Scientist: The target is an HTH cro/C1-type domain-containing protein from Bacillota, or possibly one domain of it. Its site is mostly helical, with hydrophobic and charged patches, and takes in the C-terminal tail. The binder is a 79-residue, three-helix miniprotein.

The target sequence: MFDYSRFYRIYTQHLRKYYEVSQQNLAKAIQIPNSSLSKIEAGKQEMDEKTFKKVIVFFEKIDEDFRFSFDPDLVEEVESWNRKSVHAFLMMTYESMAYEIKPILDNSKYLHSFAYFHIRLLQGLYDNFLDIDCMEQIKELIDSIIFKIIII

The starting binder: GFRKLREELEDAIEEFRNASDDDFYEKLSDLVEQINFAGEFIALILREAGREDADEILEKIYEKGDELYDEQIEAFERR

Folding the sequences together gives this model.
Amino acid sequence: MFDYSRFYRIYTQHLRKYYEVSQQNLAKAIQIPNSSLSKIEAGKQEMDEKTFKKVIVFFEKIDEDFRFSFDPDLVEEVESWNRKSVHAFLMMTYESMAYEIKPILDNSKYLHSFAYFHIRLLQGLYDNFLDIDCMEQIKELIDSIIFKIIII
Amino acid sequence: GFRKLREELEDAIEEFRNASDDDFYEKLSDLVEQINFAGEFIALILREAGREDADEILEKIYEKGDELYDEQIEAFERR
Repeated sequence: MFDYSRFYRIYTQHLRKYYEVSQQNLAKAIQIPNSSLSKIEAGKQEMDEKTFKKVIVFFEKIDEDFRFSFDPDLVEEVESWNRKSVHAFLMMTYESMAYEIKPILDNSKYLHSFAYFHIRLLQGLYDNFLDIDCMEQIKELIDSIIFKIIII
Repeated sequence: GFRKLREELEDAIEEFRNASDDDFYEKLSDLVEQINFAGEFIALILREAGREDADEILEKIYEKGDELYDEQIEAFERR
């Protein structure tokens, strides 16, 4: 089941960073407190659909080439590629998939839609495919992340 | 292993450590989002590898990010 609340916060943060808009300026534009936007982006508060649509309207006004698609079917298309790509990683055959993956990563059809989250994951696989070689390295990575969080 | 993922997390940590008071909330939320992304990336791999604990691991990472957020907000607003 697609988690729209989680998508709204992740995608909002993506657009802010891409267009170089501060939380403060976006919060003003969509008429919410800055602390509320910070909480939303950190997952501490939910963003409703009405607020998300204000975010989309704002960015569609500042970039005529940005047009968000609300078509949920695009999610399954990219999700299928994510599964294939991880399987290829685990079987050490990812190199043969790379030529097929790159056009998907660059396609605005998916980038400007609910599939964006799955594109980020696919991009992560593409960027790290030479570095994933055993499950033990994954355990070390998990432990490293948790340790870094604790000592902040 | 996972060089780019590690670099992105380290960059978010460094940016948060160097944030001005005006940038505090933004850089904290950026850091928590990067932690969550790392967890989601790991969970995707664990699920496809057939690990039954992928979602448990992801939830633990989310909890640590939430704890970090709450602790840093409390410390910042106490100043």

Colleague: None of these binders has been made or tested, so structures and outcomes alike are predictions. Each variant is compared with the parent, the best design so far.

Scientist: How would you categorise Gln72→Arg, in the binder's third helix?

Colleague: Predicted to be affinity-neutral, so the parent stays. Glutamine only grazes target Ile152. Arginine rests against it and hydrogen-bonds to its backbone, apparently to little benefit.

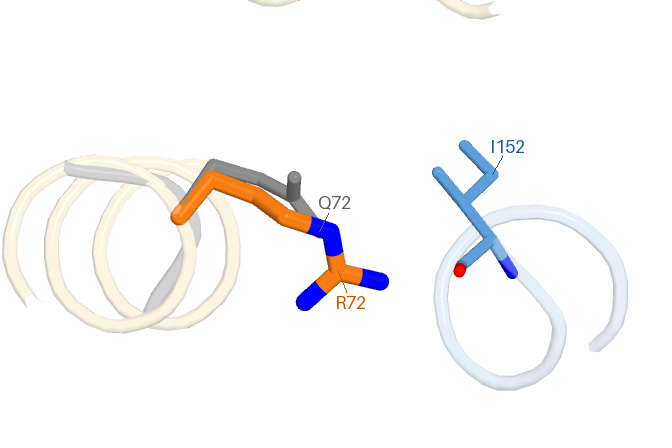
Gln72→Arg beside target Ile152, with the old side chain gray, the new one orange and target residues blue. Here and below, any dashes link polar atoms that lie close in one sampled model; some don't hold up in repeat predictions, and the text doesn't count them.

Scientist: Will the target be bound less tightly after Ile42→Asn, in helix 2?

Colleague: Yes, less tightly, by prediction. Isoleucine sits against target Leu141 and Ile142, while the variant has no reliable pose. A polar amide probably suits that greasy surface poorly.

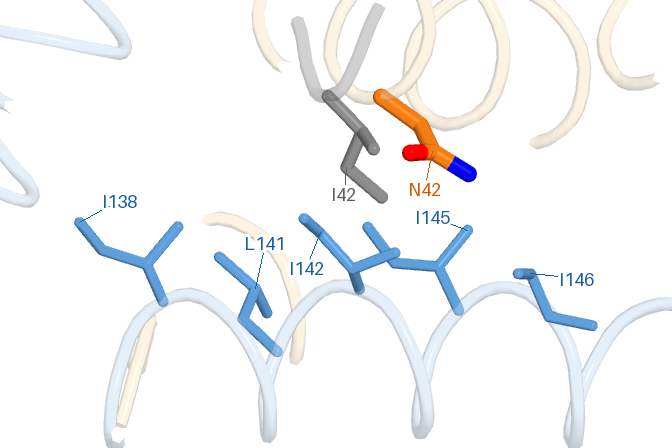
Ile42→Asn with target Ile138, Leu141, Ile142, Ile145 and Ile146.

Scientist: Does Gln72→Tyr bring about stronger binding than the parent's?

Colleague: Yes, stronger binding is predicted, and this becomes the parent. Tyrosine lies against target Ile151 and hydrogen-bonds to its backbone. Arginine also made a backbone bond, so the ring may be what suits this isoleucine-rich tail. Other contacts shift too, with binder Ile61 reaching target Ile146.

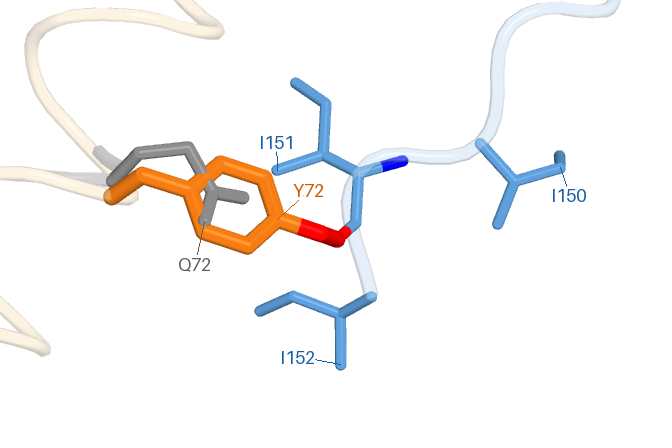
Gln72→Tyr with target Ile150, Ile151 and Ile152.

Scientist: Is Phe2→Arg + Tyr69→Phe a weaker or stronger partner for the target?

Colleague: Weaker, the prediction suggests. Phe2, in the binder's opening loop, nestles among target residues including Phe89, Ile132, Ile138 and Leu141; arginine leaves them for Asp127. In helix 3, removing Tyr69's hydroxyl loses a hydrogen bond to target Ser38. Either loss could matter.

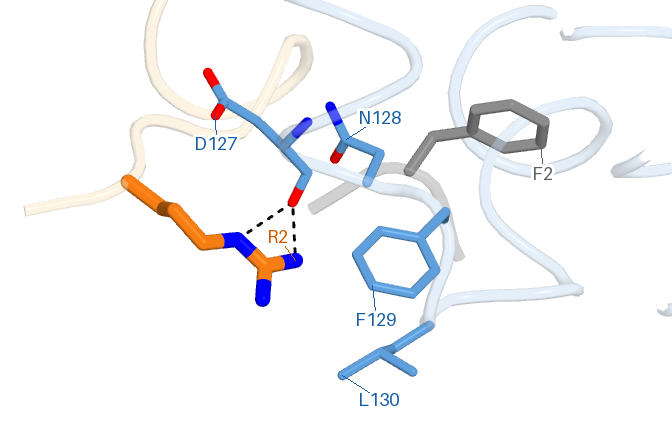
Phe2→Arg near target Asp127 and Asn128, with the old binder laid onto the new pose.

Scientist: I'd welcome your opinion on whether Glu40→Asp + Phe41→Leu pushes affinity up or down.

Colleague: Up, by a large predicted margin, and both mutations carry forward. These helix 2 positions keep their target partners: Arg6 and Phe117 for the acid, Leu121, Gly124 and Leu125 for the hydrophobe. Smaller side chains may let the helix seat better, since binder Glu33 gains a salt bridge to target Arg9, and binder Leu44 reaches target Asn82 and Leu125. Neither mutation can take sole credit.

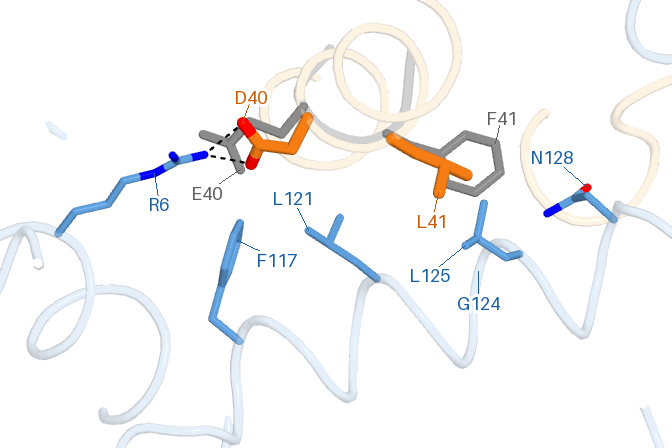
Glu40→Asp + Phe41→Leu with target Arg6, Phe117, Leu121, Gly124 and Leu125.

Scientist: Any binding penalty from Leu5→Ile + Asp40→Glu?

Colleague: Yes, a large predicted penalty. In helix 1, Leu5 makes a backbone hydrogen bond with target Asn128, which isoleucine merely brushes. Glutamate keeps the salt bridge to target Arg6 but loses Phe117. The charge is unchanged, so shape is the likelier problem, at either position.

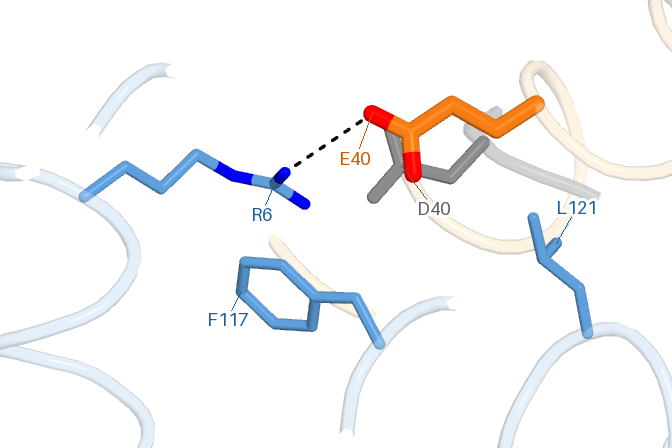
Asp40→Glu with target Arg6, Phe117 and Leu121.

Scientist: Where would you class Ile13→Met, in helix 1?

Colleague: As affinity-neutral in the prediction, so it isn't kept. Isoleucine hardly reaches the target's tail, whereas flexible methionine settles against Ile149 and Ile151. Binder Arg17 loses its hydrogen bond to target Ile150's backbone, perhaps cancelling the gain.

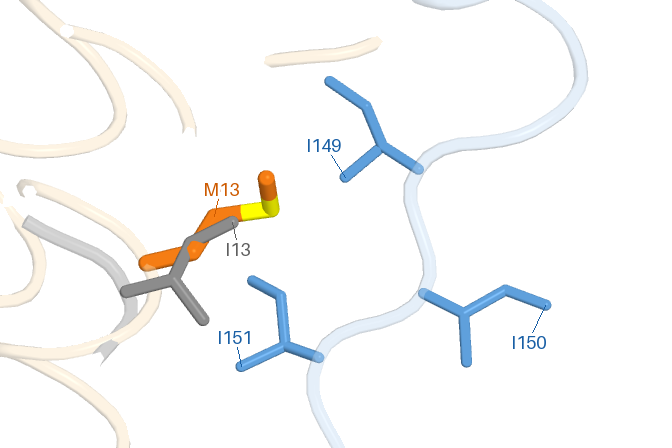
Ile13→Met with target Ile149, Ile150 and Ile151.

Scientist: Is the target held less tightly after Phe16→Glu + Leu31→Met + Ile35→Lys?

Colleague: Yes, far less tightly by prediction, with no trustworthy pose. Phe16 in helix 1 and Leu31 in helix 2 touch target Ile151, and Ile35 touches target Ile149. Putting charges into that hydrophobic cradle is a plausible cause, though the three mutations can't be separated.

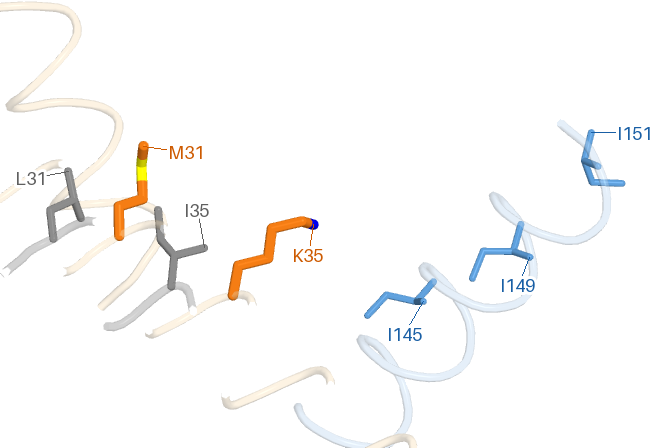
Leu31→Met + Ile35→Lys with target Ile145, Ile149 and Ile151.

Scientist: Does Glu33→Gln + Leu41→Ile + Leu68→Phe strengthen binding?

Colleague: No, predicted binding weakens. Glu33, in helix 2, forms salt bridges with target Arg9 and Arg120, which neutral glutamine trades for a hydrogen bond to target Glu41's backbone. Isoleucine at binder position 41 loses target Leu125. In helix 3, Phe68 adds target Ile149 to its Ile151 contact, but binder Ile35 loses Ile149. The losses seem to dominate.

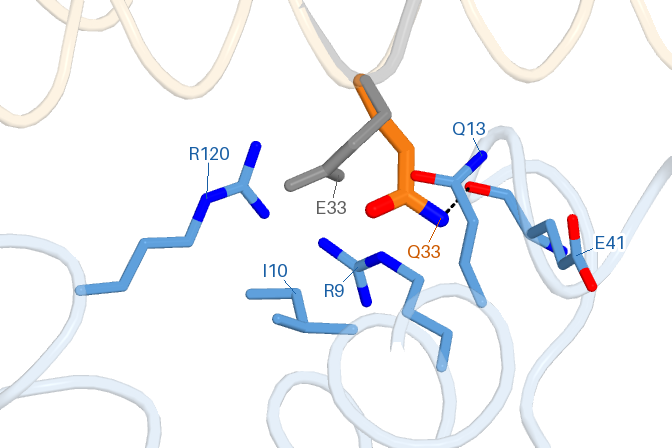
Glu33→Gln with target Arg9, Ile10, Gln13, Glu41 and Arg120.

Scientist: Does Arg3→Gln + Glu33→Tyr make a weaker or stronger partner?

Colleague: Weaker, it appears from the model. In helix 1, position 3 switches its backbone hydrogen bond from target Asp131 to Asn128. Tyr33 touches target Ile10 and hydrogen-bonds to Arg120, but both salt bridges go. That again suggests an acid belongs there, without isolating the effect.

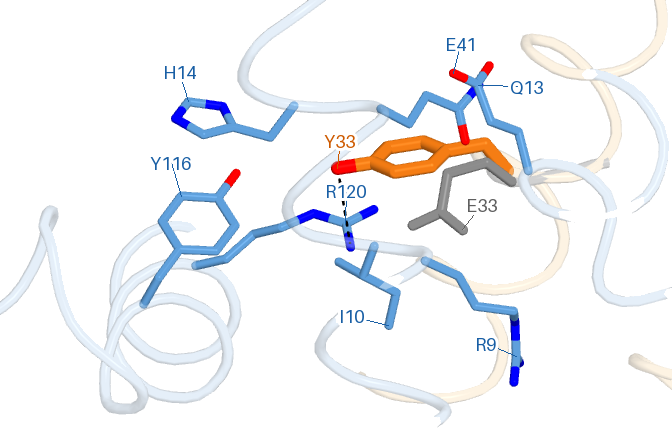
Glu33→Tyr with target Arg9, Ile10, Gln13 and Arg120.

Scientist: In your view, does Leu5→Ile + Leu31→Met move affinity up or down?

Colleague: Down, as computed. Ile5 again loses the backbone bond to target Asn128, perhaps because a branch so near the backbone fits poorly. Methionine gives up Leu31's contact with target Ile151 and finds no lasting replacement, so either mutation may be responsible.

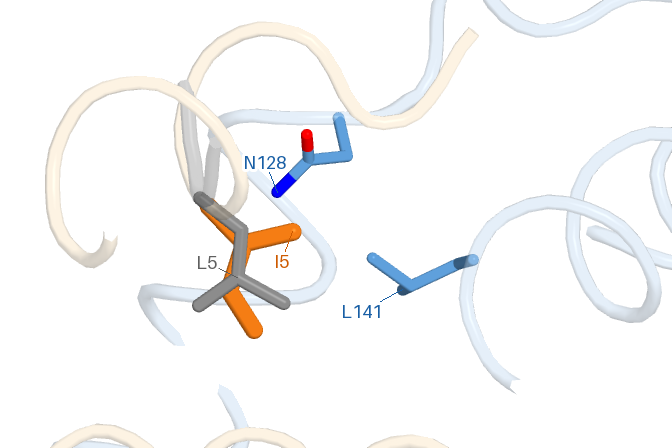
Leu5→Ile with target Asn128 and Leu141.

Scientist: Is there a binding penalty for Asp30→Ala + Leu41→Asn?

Colleague: Yes, a heavy one is predicted, and the pose becomes uncertain. Asp30, in helix 2, hydrogen-bonds to target Gln13 and pairs with Arg16 and Lys17; alanine can do neither. Asparagine puts a polar group where leucine meets target Leu121 and Leu125. Both probably hurt.

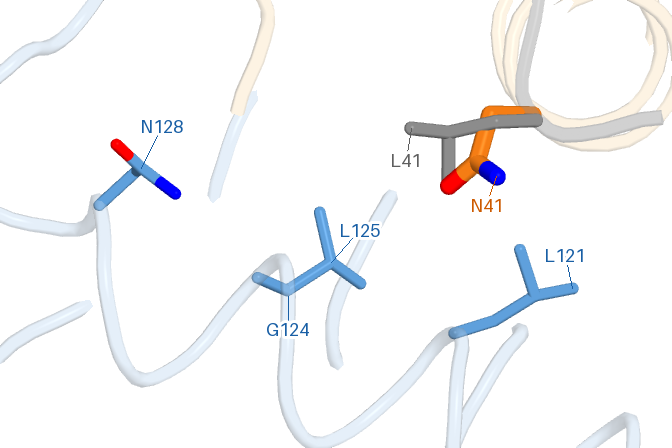
Leu41→Asn with target Leu121, Gly124, Leu125 and Asn128.

Scientist: Which category fits Leu68→Asn?

Colleague: Strongly affinity-reducing, by prediction. Leucine covers target Ile151, while asparagine instead hydrogen-bonds to target Ile149's backbone. Binder Phe16 and Arg17 also lose their hold on the tail. One polar bond seems a poor substitute for hydrophobic packing here.

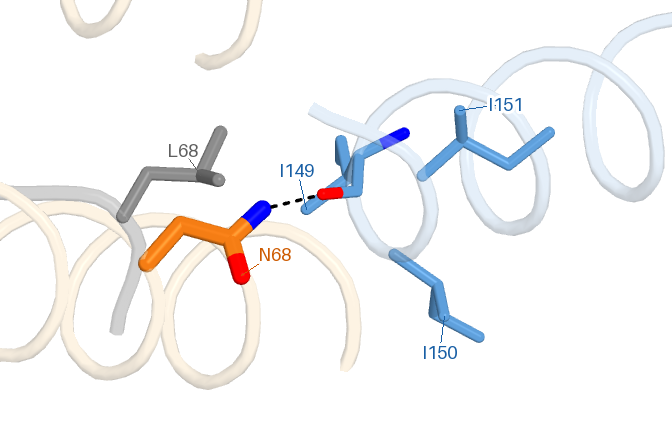
Leu68→Asn with target Ile149, Ile150 and Ile151.

Scientist: Will binding be looser after Arg6→Pro, in the binder's first helix?

Colleague: Yes, it is expected to loosen. Proline keeps target Leu141 and adds Ile145, but loses arginine's salt bridge to target Glu140. It may also distort the helix, as binder Phe2 slips off target Ile138 and Leu141.

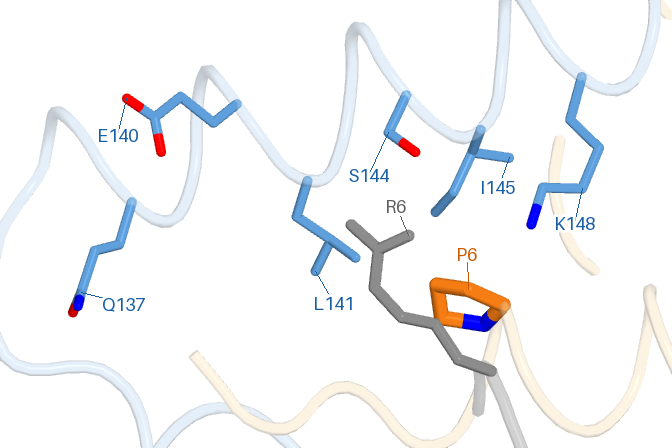
Arg6→Pro with target Gln137, Glu140, Leu141 and Ile145.

Scientist: Does Arg17→Tyr + Leu44→Phe + Ile57→Val give stronger binding?

Colleague: No, modelled binding weakens. Tyr17 keeps the bond to target Ile150's backbone and adds one to Ile152's. Phe44 retains leucine's target partners, Asn82, Val86, Leu121 and Leu125, and Val57 in helix 3 still meets target Ile142. Those contacts don't explain it, but binder Asp30 and Glu33 lose salt bridges to target Lys17 and Arg9, which might.

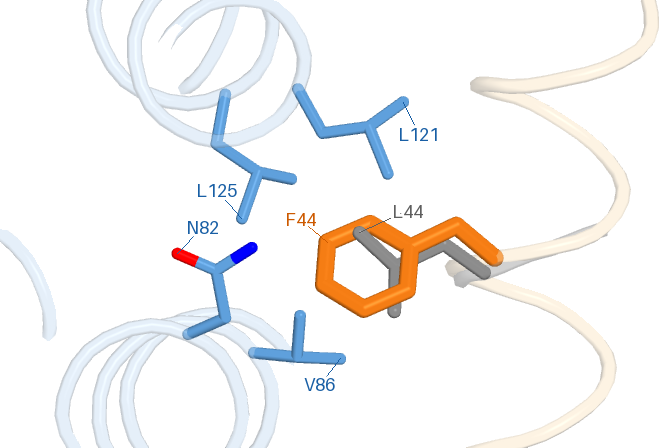
Leu44→Phe with target Asn82, Val86, Leu121 and Leu125.

Scientist: Is the Gly1→Tyr variant a weaker or stronger partner?

Colleague: Weaker, going by the prediction. At the binder's N-terminus, glycine makes a backbone hydrogen bond with target Gln137, while tyrosine only leans on that residue. The bond, or glycine's flexibility, may be worth more than added bulk.

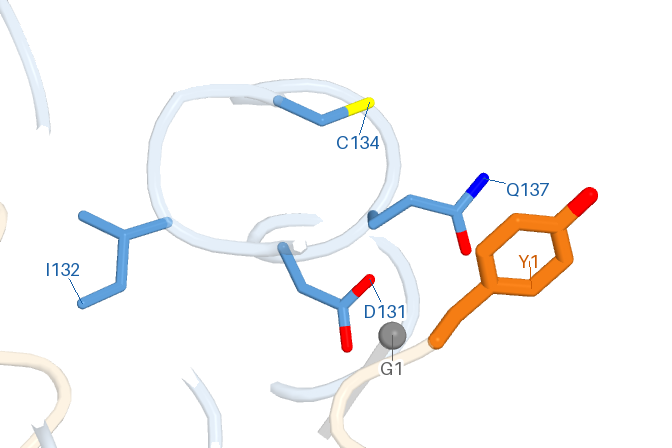
Gly1→Tyr with target Asp131, Ile132, Cys134 and Gln137.

Scientist: Which way do you think Tyr62→Gln, in helix 3, pushes affinity?

Colleague: Down, according to the model. Tyrosine hydrogen-bonds to target Arg6. Glutamine, probably too short, makes no persistent target contact, and binder Leu44 also loses target Leu125.

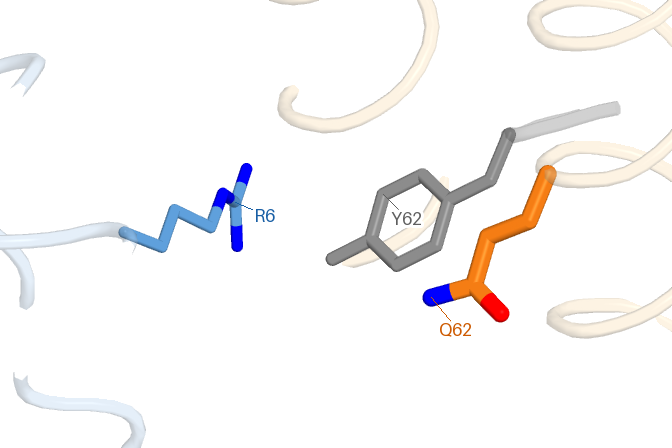
Tyr62→Gln with target Arg6.

Scientist: Any binding penalty from Phe2→Leu + Glu26→Leu + Phe37→Tyr?

Colleague: None; it's a predicted bonus, and this becomes the parent. Leu2 keeps target Asn128, Ile138 and Leu141, adding Ile132 and a backbone bond with Asp131. In helix 2, Leu26 gives up a salt bridge with target Arg16 and rests on target Glu41. Tyr37 still lies on target Arg120 and Leu121, and gains a hydrogen bond to Arg120's backbone. Adding bonds while keeping the packing may explain it, though the credit can't be divided.

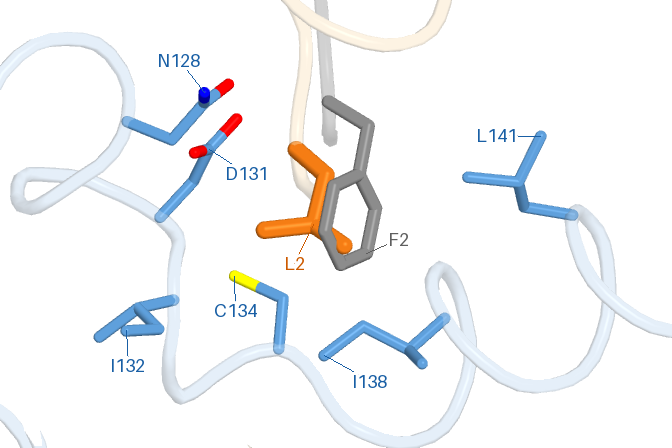
Phe2→Leu with target Asn128, Asp131, Ile132, Ile138 and Leu141.

Scientist: How would you categorise Lys4→Asn + Phe16→Thr + Glu33→Trp?

Colleague: Predicted to be sharply affinity-reducing, with no dependable pose. In the parent, Lys4 in helix 1 touches target Asp127 and makes a backbone bond with Asn128, while Phe16 has no stable target contact. Glu33 pairs with target Arg6, Arg9 and Arg120, so bulky, uncharged tryptophan is my main suspect, though it isn't isolated.

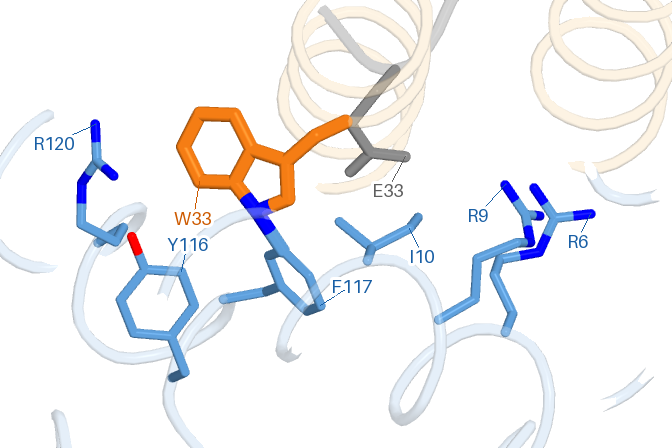
Glu33→Trp with target Arg6, Arg9, Ile10 and Arg120.

Scientist: Which design is best overall?

Colleague: The one carrying Phe2→Leu + Glu26→Leu + Phe37→Tyr + Glu40→Asp + Phe41→Leu + Gln72→Tyr. It is predicted to bind far better than the start, with a confidently modelled interface.

Its sequence: GLRKLREELEDAIEEFRNASDDDFYLKLSDLVEQINYAGDLIALILREAGREDADEILEKIYEKGDELYDEYIEAFERR

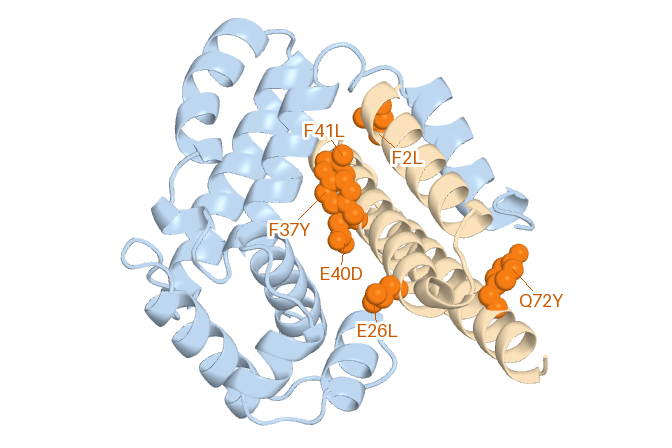
The final complex, target pale blue and binder pale orange, with side chains that differ from the start as orange spheres.

Scientist: So what does this target want from a binder?

Colleague: The predictions favor a hydrophobic second helix, with binder Leu41, Ile42 and Leu44 against target Leu121, Leu125, Leu141, Ile142 and Val86. Beside them, acids at binder positions 33 and 40 meet the target's arginines. Aspartate at 40 and tyrosine at 37 are favored, though both arrive alongside other mutations. The binder's N-terminus does well with glycine at 1, a hydrophobe at 2 and backbone bonds to target Asn128, Asp131 and Gln137. In helix 3, the predictions favor tyrosine at 62, and leucine at 68 and tyrosine at 72 near the target's isoleucine tail.

They disfavor asparagine at binder positions 42 and 68, and proline at 6. Less certainly, since these come in combinations, avoid removing the acid at 33, placing isoleucine at 5, or putting polar or charged side chains at 2, 35 or 41. Extra contacts alone don't ensure a predicted gain, especially when existing packing or salt bridges are lost.